Mutating a minibinder against a RusA family endonuclease

The surface this binder covers is a helix and a neighboring strand, with their adjoining loops, on a RusA family crossover junction endodeoxyribonuclease from Nocardioides. It mixes hydrophobic side chains with charged ones and offers a strand edge for backbone pairing.

Target sequence: MSEQAAVEREVVGRPTGYAGGQNEQRWKKAVRDAFAGATLPGPSRVQLEVDFVLTTQQRGRLEPDLDNLIKSTLDALDGVLGRRPATGARVEADDVRVDRLIATKRHGGEGEATGARIRMSELPEVPA

Starting binder, 64 residues: QTFEGGVLTFEDEEALDSLPLPRARRLLRRLFRIMRRRNPGRRWRVPLISFTPERETVEAEAIR

Modelled complex:
């Protein structure tokens, strides 16, 4: 109970970024499915940590850029994390509650499953 | 090429032009556009960016 509200899931698959077509849709579904039914962090600010592990085939021209991986993964998490609670009349639309992002990209070692390790945790509110 | 960056802090695209590493500038420009599209009222900083032959890492944090 006293552990900060952190949820971690391993997504097995081929991390695929923007404009990846069918592979991008498959990746997004894998991300969403990994968090189906999960108890998510508290109602406001979330830290998201994503460790992408690429396949051996994703080298050279096929290596996705880190920003594209971040974009596709955030797009998938929009439905998982929901919206930031309204606080007054001027709350902007916020597809993802993420206020801190840590993202890493590397290739897997021999025998290592590819995909991503995704950890979500609650961030403290910023003092006024 | 290898770059193990330190902490980089900036609040807008104009600050990106001062970065010495073109890969970092390109990544952050694209990342800022992604994050600003989702929440145009937020300002972002990047306390960490690192590029090595085996691993790329970025940390971004909303300031407001």
């Amino acid at each position: 109970m006293s552990e900060q509200a952190a949820v971690e899931r391993e997504v097995v698959g081929r991390p695929t970024g923007y404009a990846g077509g069918q592979n991008e849709q498959r990746w997004k579904k894998a991300v969403r499915d990994a968090f189906a039914g999960a108890t998510l962090p508290g109602p406001s600010r979330v830290q998201l940590e994503v460790d992408f592990v690429l396949t051996t085939q994703q080298r050279g021209r096929l290596e996705p850029d880190l920003d594209n991986l971040i974009k596709s993964t955030l797009d998938a998490l929009d439905g998982v994390l929901g919206r930031r609670p309204a606080t007054g009349a001027r709350v902007e639309a916020d597809d993802v509650r993420v206020d801190r992002l840590i993202a890493t990209k590397r290739h897997g070692g021999e025998g290592e499953a590819t995909g991503a390790r995704i950890r979500m945790s609650e961030l403290p509110e910023v003092p006024a | 090429q290898t770059f193990e960056g330190g902490v980089l802090t900036f609040e807008d695209e104009e600050a990106l032009d001062s970065l010495p590493l073109p890969r970092a500038r390109r990544l952050l420009r694209r990342l800022f556009r992604i994050m600003r599209r989702r929440n145009p009222g937020r300002r972002w900083r990047v306390p960490l960016i690192s590029f090595t032959p085996e691993r790329e890492t970025v940390e971004a944090e909303a300031i407001r």

The binder lays its second helix against the target's helix, while its third strand runs along the target from Asp99 to Lys105. Every structure and binding effect described here is predicted by computation, not measured. Each step tests a binder mutation against the parent sequence, meaning the best design so far.

What does E56Y do in the binder's third strand? It underperforms the parent sequence in silico. Glu56 forms a salt bridge with the target's Lys105, despite lying near the target's Glu63. Tyrosine keeps the backbone hydrogen bond and packing with Lys105 but has no charge to offer, and binder Val58 loses contact with target Leu66. The salt bridge seems worth the nearby repulsion, and Glu56 stays.

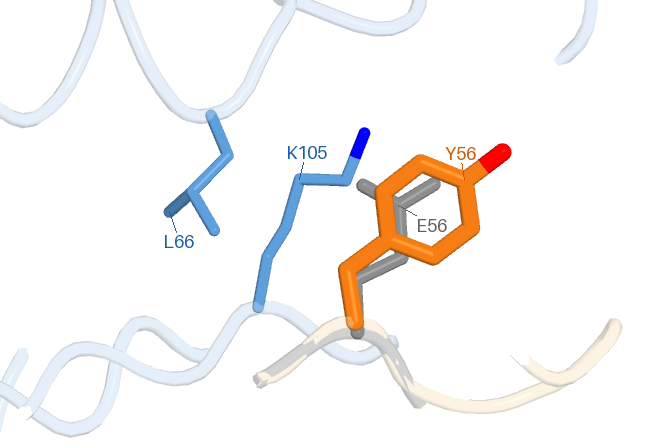
E56Y with target Leu66 and Lys105, showing the old side chain in gray, the new one in orange and target residues in blue. Only one of the repeated predictions is pictured each time, with dashes for its possible hydrogen bonds; the description keeps to bonds found in a majority of the models.

How does T2N fare, in a loop at the binder's N-terminus? It ties with the parent sequence in silico. Neither threonine nor asparagine makes lasting contact with the target, so this polar exchange has little to act on. Thr2 remains.

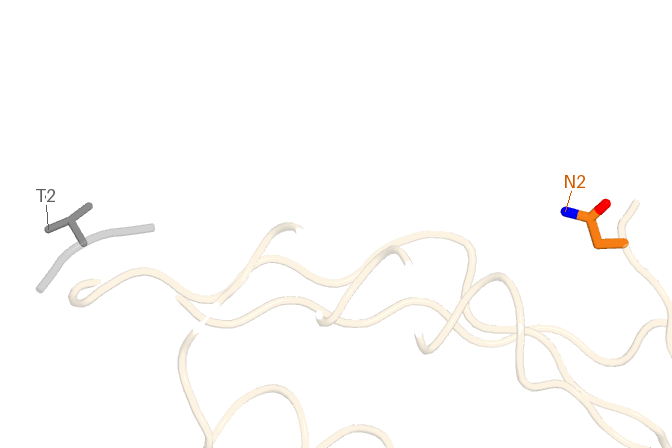
T2N, with the old binder laid onto the new pose and no target residue near enough to draw.

What comes of L27I in the binder's second helix? The computed outcome is about unchanged. Leu27 rests against the target's Leu66 and Asp67, whereas isoleucine rests against Asp65 and Asp67. Binder Arg23 and Arg30 gain salt bridges to Asp65 and Asp67, respectively. The rearrangement brings no net advantage, and leucine is retained.

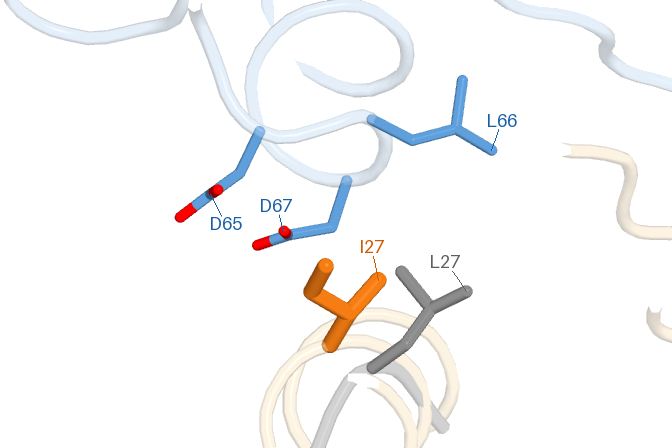
L27I beside target Asp65, Leu66 and Asp67.

What about L31W, a turn further along that helix? In silico, it underperforms. Leu31 touches the target's Ile70, and tryptophan reaches Leu74 and Leu101 as well. However, binder Arg30 trades its salt bridge with Asp65 for one with Asp67, and binder Ile34 loses Asp67. The large ring may disturb how the helix sits, even as it covers more hydrophobic surface. The mutation is dropped.

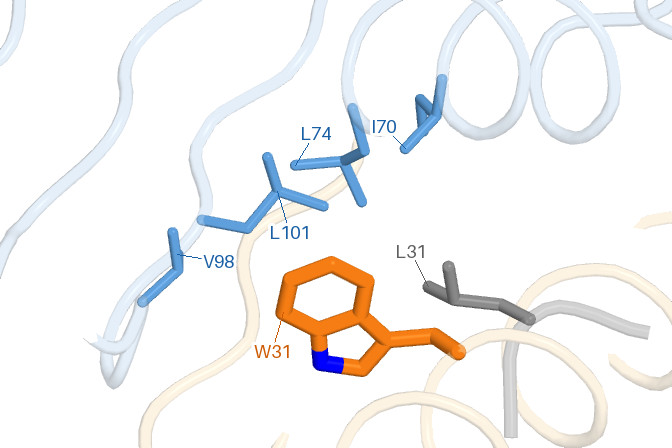
L31W with target Ile70, Leu74, Val98 and Leu101.

Where does R55H, in the third strand, leave the design? It comes out level in silico. Arg55 lies against the target's Thr104, with its positive charge near the target's Arg106. The mostly neutral histidine packs against both, and binder Asn39 gains a hydrogen bond to the backbone of target Val98. Easing this repulsion apparently matters little, so Arg55 stays.

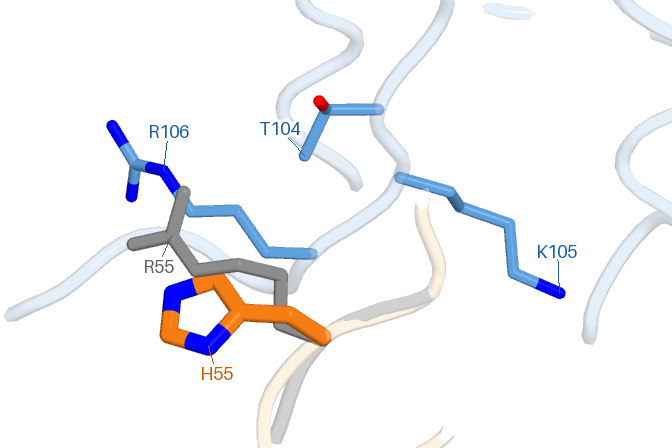
R55H next to target Thr104, Lys105 and Arg106.

What follows from A60Q in the same strand? The mutant underperforms in silico by a wide margin. Both residues form a backbone hydrogen bond with the target's Leu101, and glutamine adds no contact of its own. Among other shifts, binder Leu27 loses target Leu66. The contacts do not fully explain the drop, but a longer, polar side chain may fit poorly where a methyl group sat. Alanine is kept.

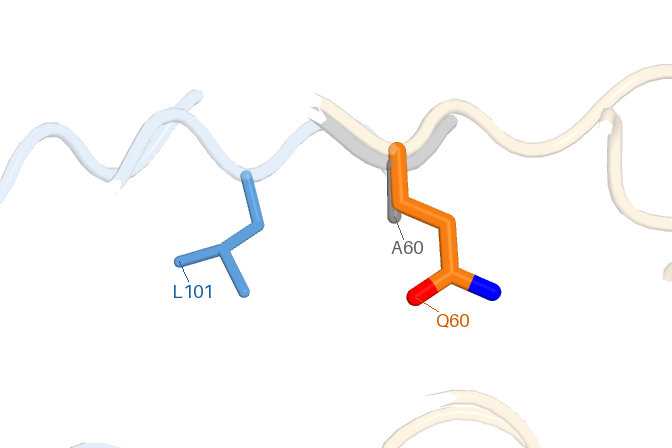
A60Q alongside target Leu101.

How does the neighboring mutation E59T compare? It matches the parent sequence in silico. Glu59 makes a salt bridge with the target's Arg100 and leans on Ile102, while threonine only grazes that stretch. Binder Leu27 also loses target Asp67. This salt bridge looks dispensable, or perhaps threonine's preference for strands compensates. Glu59 remains.

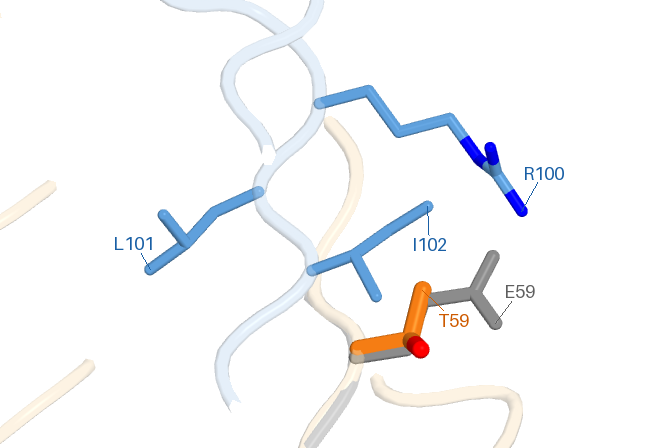
E59T with target Arg100, Leu101 and Ile102.

What is the effect of E54D, in the loop before that strand? The prediction hardly moves. Glutamate and the shorter aspartate carry the same charge, and both merely brush the target's Lys105, Arg106 and His107. The parent sequence is unchanged.

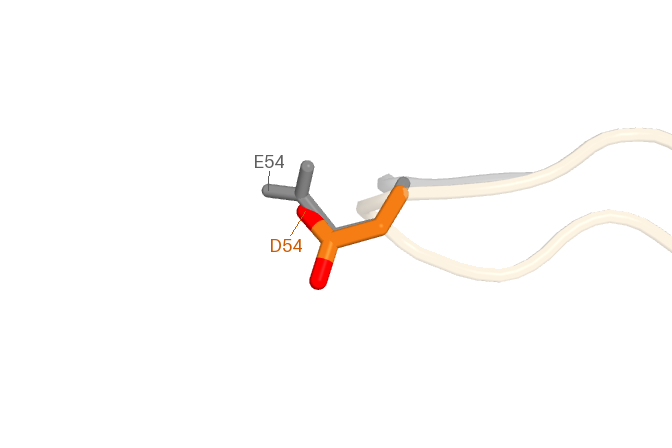
E54D, with no target residue close enough to appear.

What happens with R42P, in the loop after the second helix? It outperforms the parent sequence in silico. Arg42 forms a salt bridge with the target's Asp99 but also approaches the like-charged Arg84. Proline has no sustained target contact. Elsewhere, binder Arg30 gains a salt bridge with Asp67 and binder Met35 packs against Leu101, although binder Arg37 now nears Arg84. A stiffer loop may seat the helix more favorably. R42P joins the parent sequence.

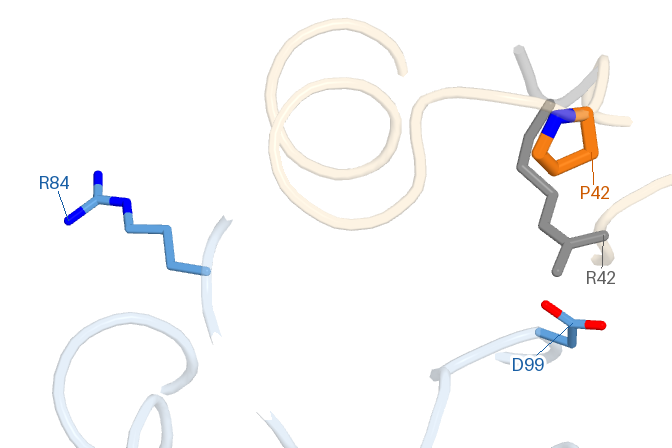
R42P with target Arg84 and Asp99.

How does A62P fare at the end of the third strand? Against the updated parent sequence, it underperforms in silico. Ala62 packs against the target's Asp99 and shares a backbone hydrogen bond with it. Proline loses both and only skims Asp99, while contacts along the binder's helix also shift. Proline has no amide hydrogen to donate, which probably cuts the strand pairing short. Ala62 stays.

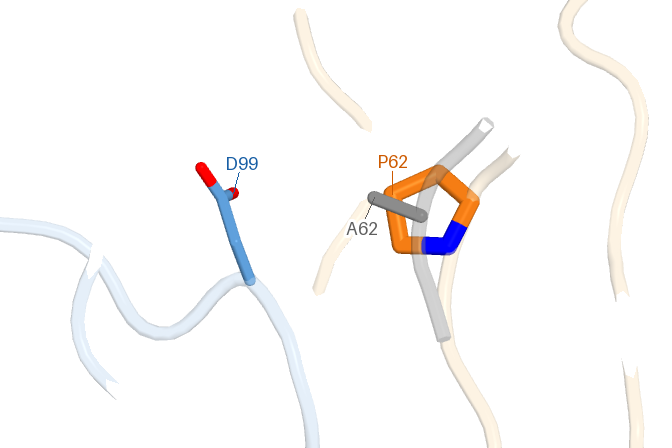
A62P beside target Asp99.

What does V58Y bring to the middle of that strand? It underperforms heavily in silico. Tyrosine preserves Val58's backbone hydrogen bond with the target's Ala103 and adds packing against Leu101. Yet binder Ile34 loses target Asp67, and binder Asn39 loses a hydrogen bond it makes in the current parent sequence to the backbone of target Val98. The ring may crowd the interface, and valine is retained.

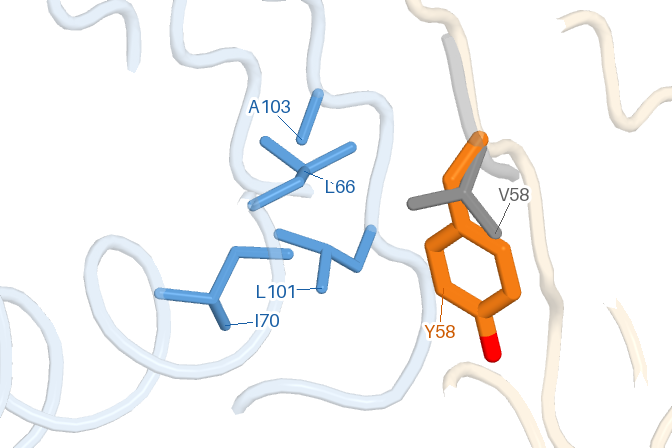
V58Y among target Leu66, Ile70, Leu101 and Ala103.

And V58F, the same ring without the hydroxyl? This too falls far below the parent sequence in silico. Phenylalanine likewise keeps the bond to target Ala103 and reaches Leu101, and the same contacts of binder Ile34 and Asn39 disappear. The shared result points to aromatic bulk as the likelier cause than tyrosine's hydroxyl. Val58 again stays.

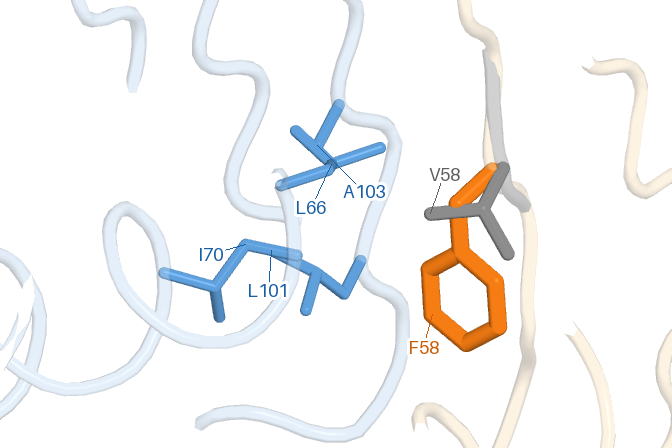
V58F among target Leu66, Ile70, Leu101 and Ala103.

What results from I34M in the second helix? The mutant underperforms in silico. Ile34 packs against the target's Asp67 and Lys71, while methionine shifts to Ile70 and Lys71, and binder Met35 loses target Leu101. A compact, branched side chain may hold this spot more firmly than a long, flexible one. The mutation is set aside.

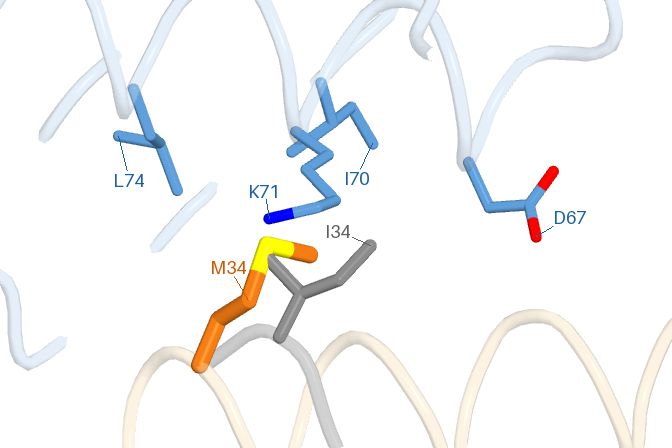
I34M with target Asp67, Ile70, Lys71 and Leu74.

How does F51L play out in the binder's second strand? In silico, the two designs are comparable. Neither residue has a persistent contact with the target. Binder Met35 loses target Leu101 here too, without evident cost, so that loss alone is unlikely to explain the previous step. Phe51 is kept.

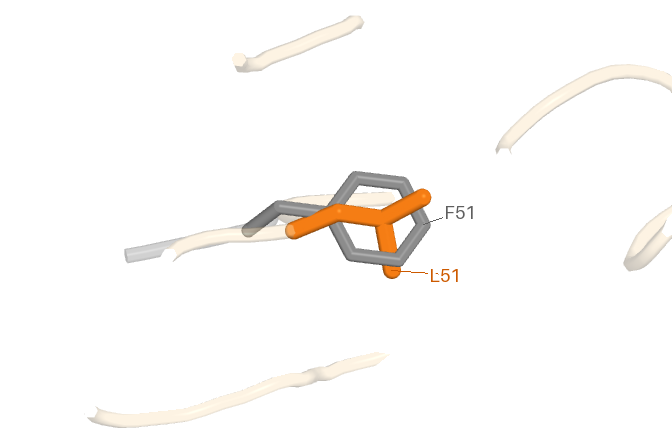
F51L, with no target residue within drawing range.

What does R64H do at the binder's C-terminus? It performs on a par with the parent sequence in silico. Arg64 packs and forms a salt bridge with the target's Asp99, but lies near the target's Arg45. Histidine hydrogen-bonds to Asp99 and touches Val126. Giving up an attraction and a repulsion together may balance out, and Arg64 remains.

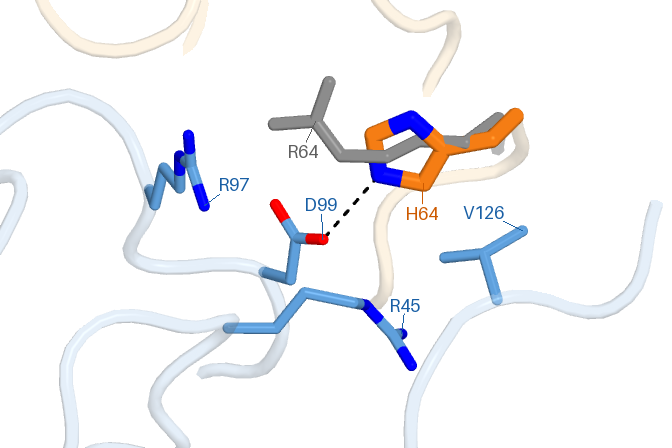
R64H with target Arg45, Arg97, Asp99 and Val126.

What comes of P47R in the second strand? It outperforms the parent sequence in silico by a large margin. Neither proline nor arginine holds a contact with the target. Binder Arg37 and Arg38 no longer sit near the target's Arg84, and binder Leu31 loses Ile70. These changes do not clearly account for so large a gain. Replacing proline may let the binder's own strand form more regularly, but that is an inference. The mutation is carried forward.

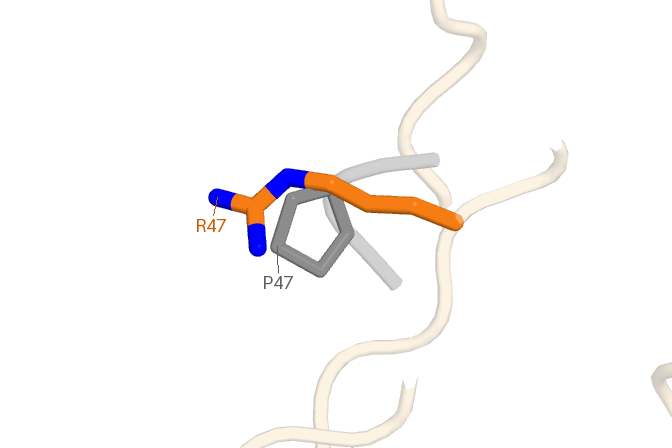
P47R, with no target residue near enough to show.

The best design overall is R42P/P47R, which far outperforms the starting binder in silico and has a confidently predicted interface.

Final sequence: QTFEGGVLTFEDEEALDSLPLPRARRLLRRLFRIMRRRNPGPRWRVRLISFTPERETVEAEAIR

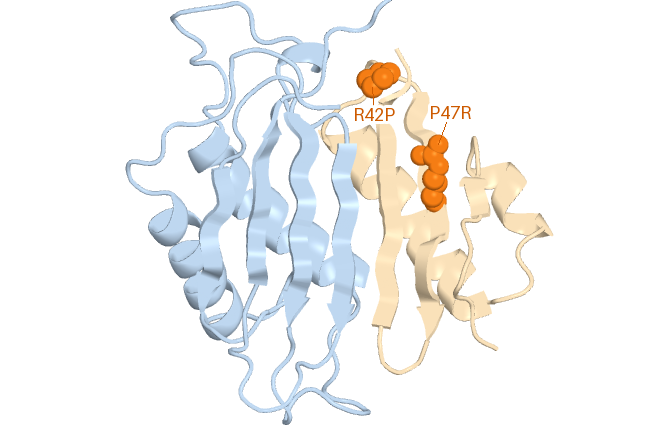
The whole final complex, with the target in pale blue, the binder in pale orange and the side chains changed by R42P/P47R as orange spheres.

For this target, the predictions favor a binder strand whose residues 56, 58, 60 and 62 pair through their backbones with the target's Lys105, Ala103, Leu101 and Asp99. They favor an acid at 56 facing Lys105, a compact valine at 58 against Leu66, and small alanines at 60 and 62. Tyrosine at 56, aromatic rings at 58, glutamine at 60 and proline at 62 are best avoided.

On the binder's helix, the predictions favor aliphatic side chains of moderate size: leucine or isoleucine at 27, leucine over tryptophan at 31, and isoleucine over methionine at 34. In the final model, binder Arg30 meets target Asp65 and Asp67, Arg38 meets Asp75 and Asp78, and Met35 covers Leu101, though none of these three was mutated. Binder positions 2, 51, 54, 55, 59 and 64 tolerate the substitutions tried. Finally, the predictions favor proline at 42 and arginine in place of proline at 47, neither in steady contact with the target, which suggests that the shape of the binder behind the interface matters too.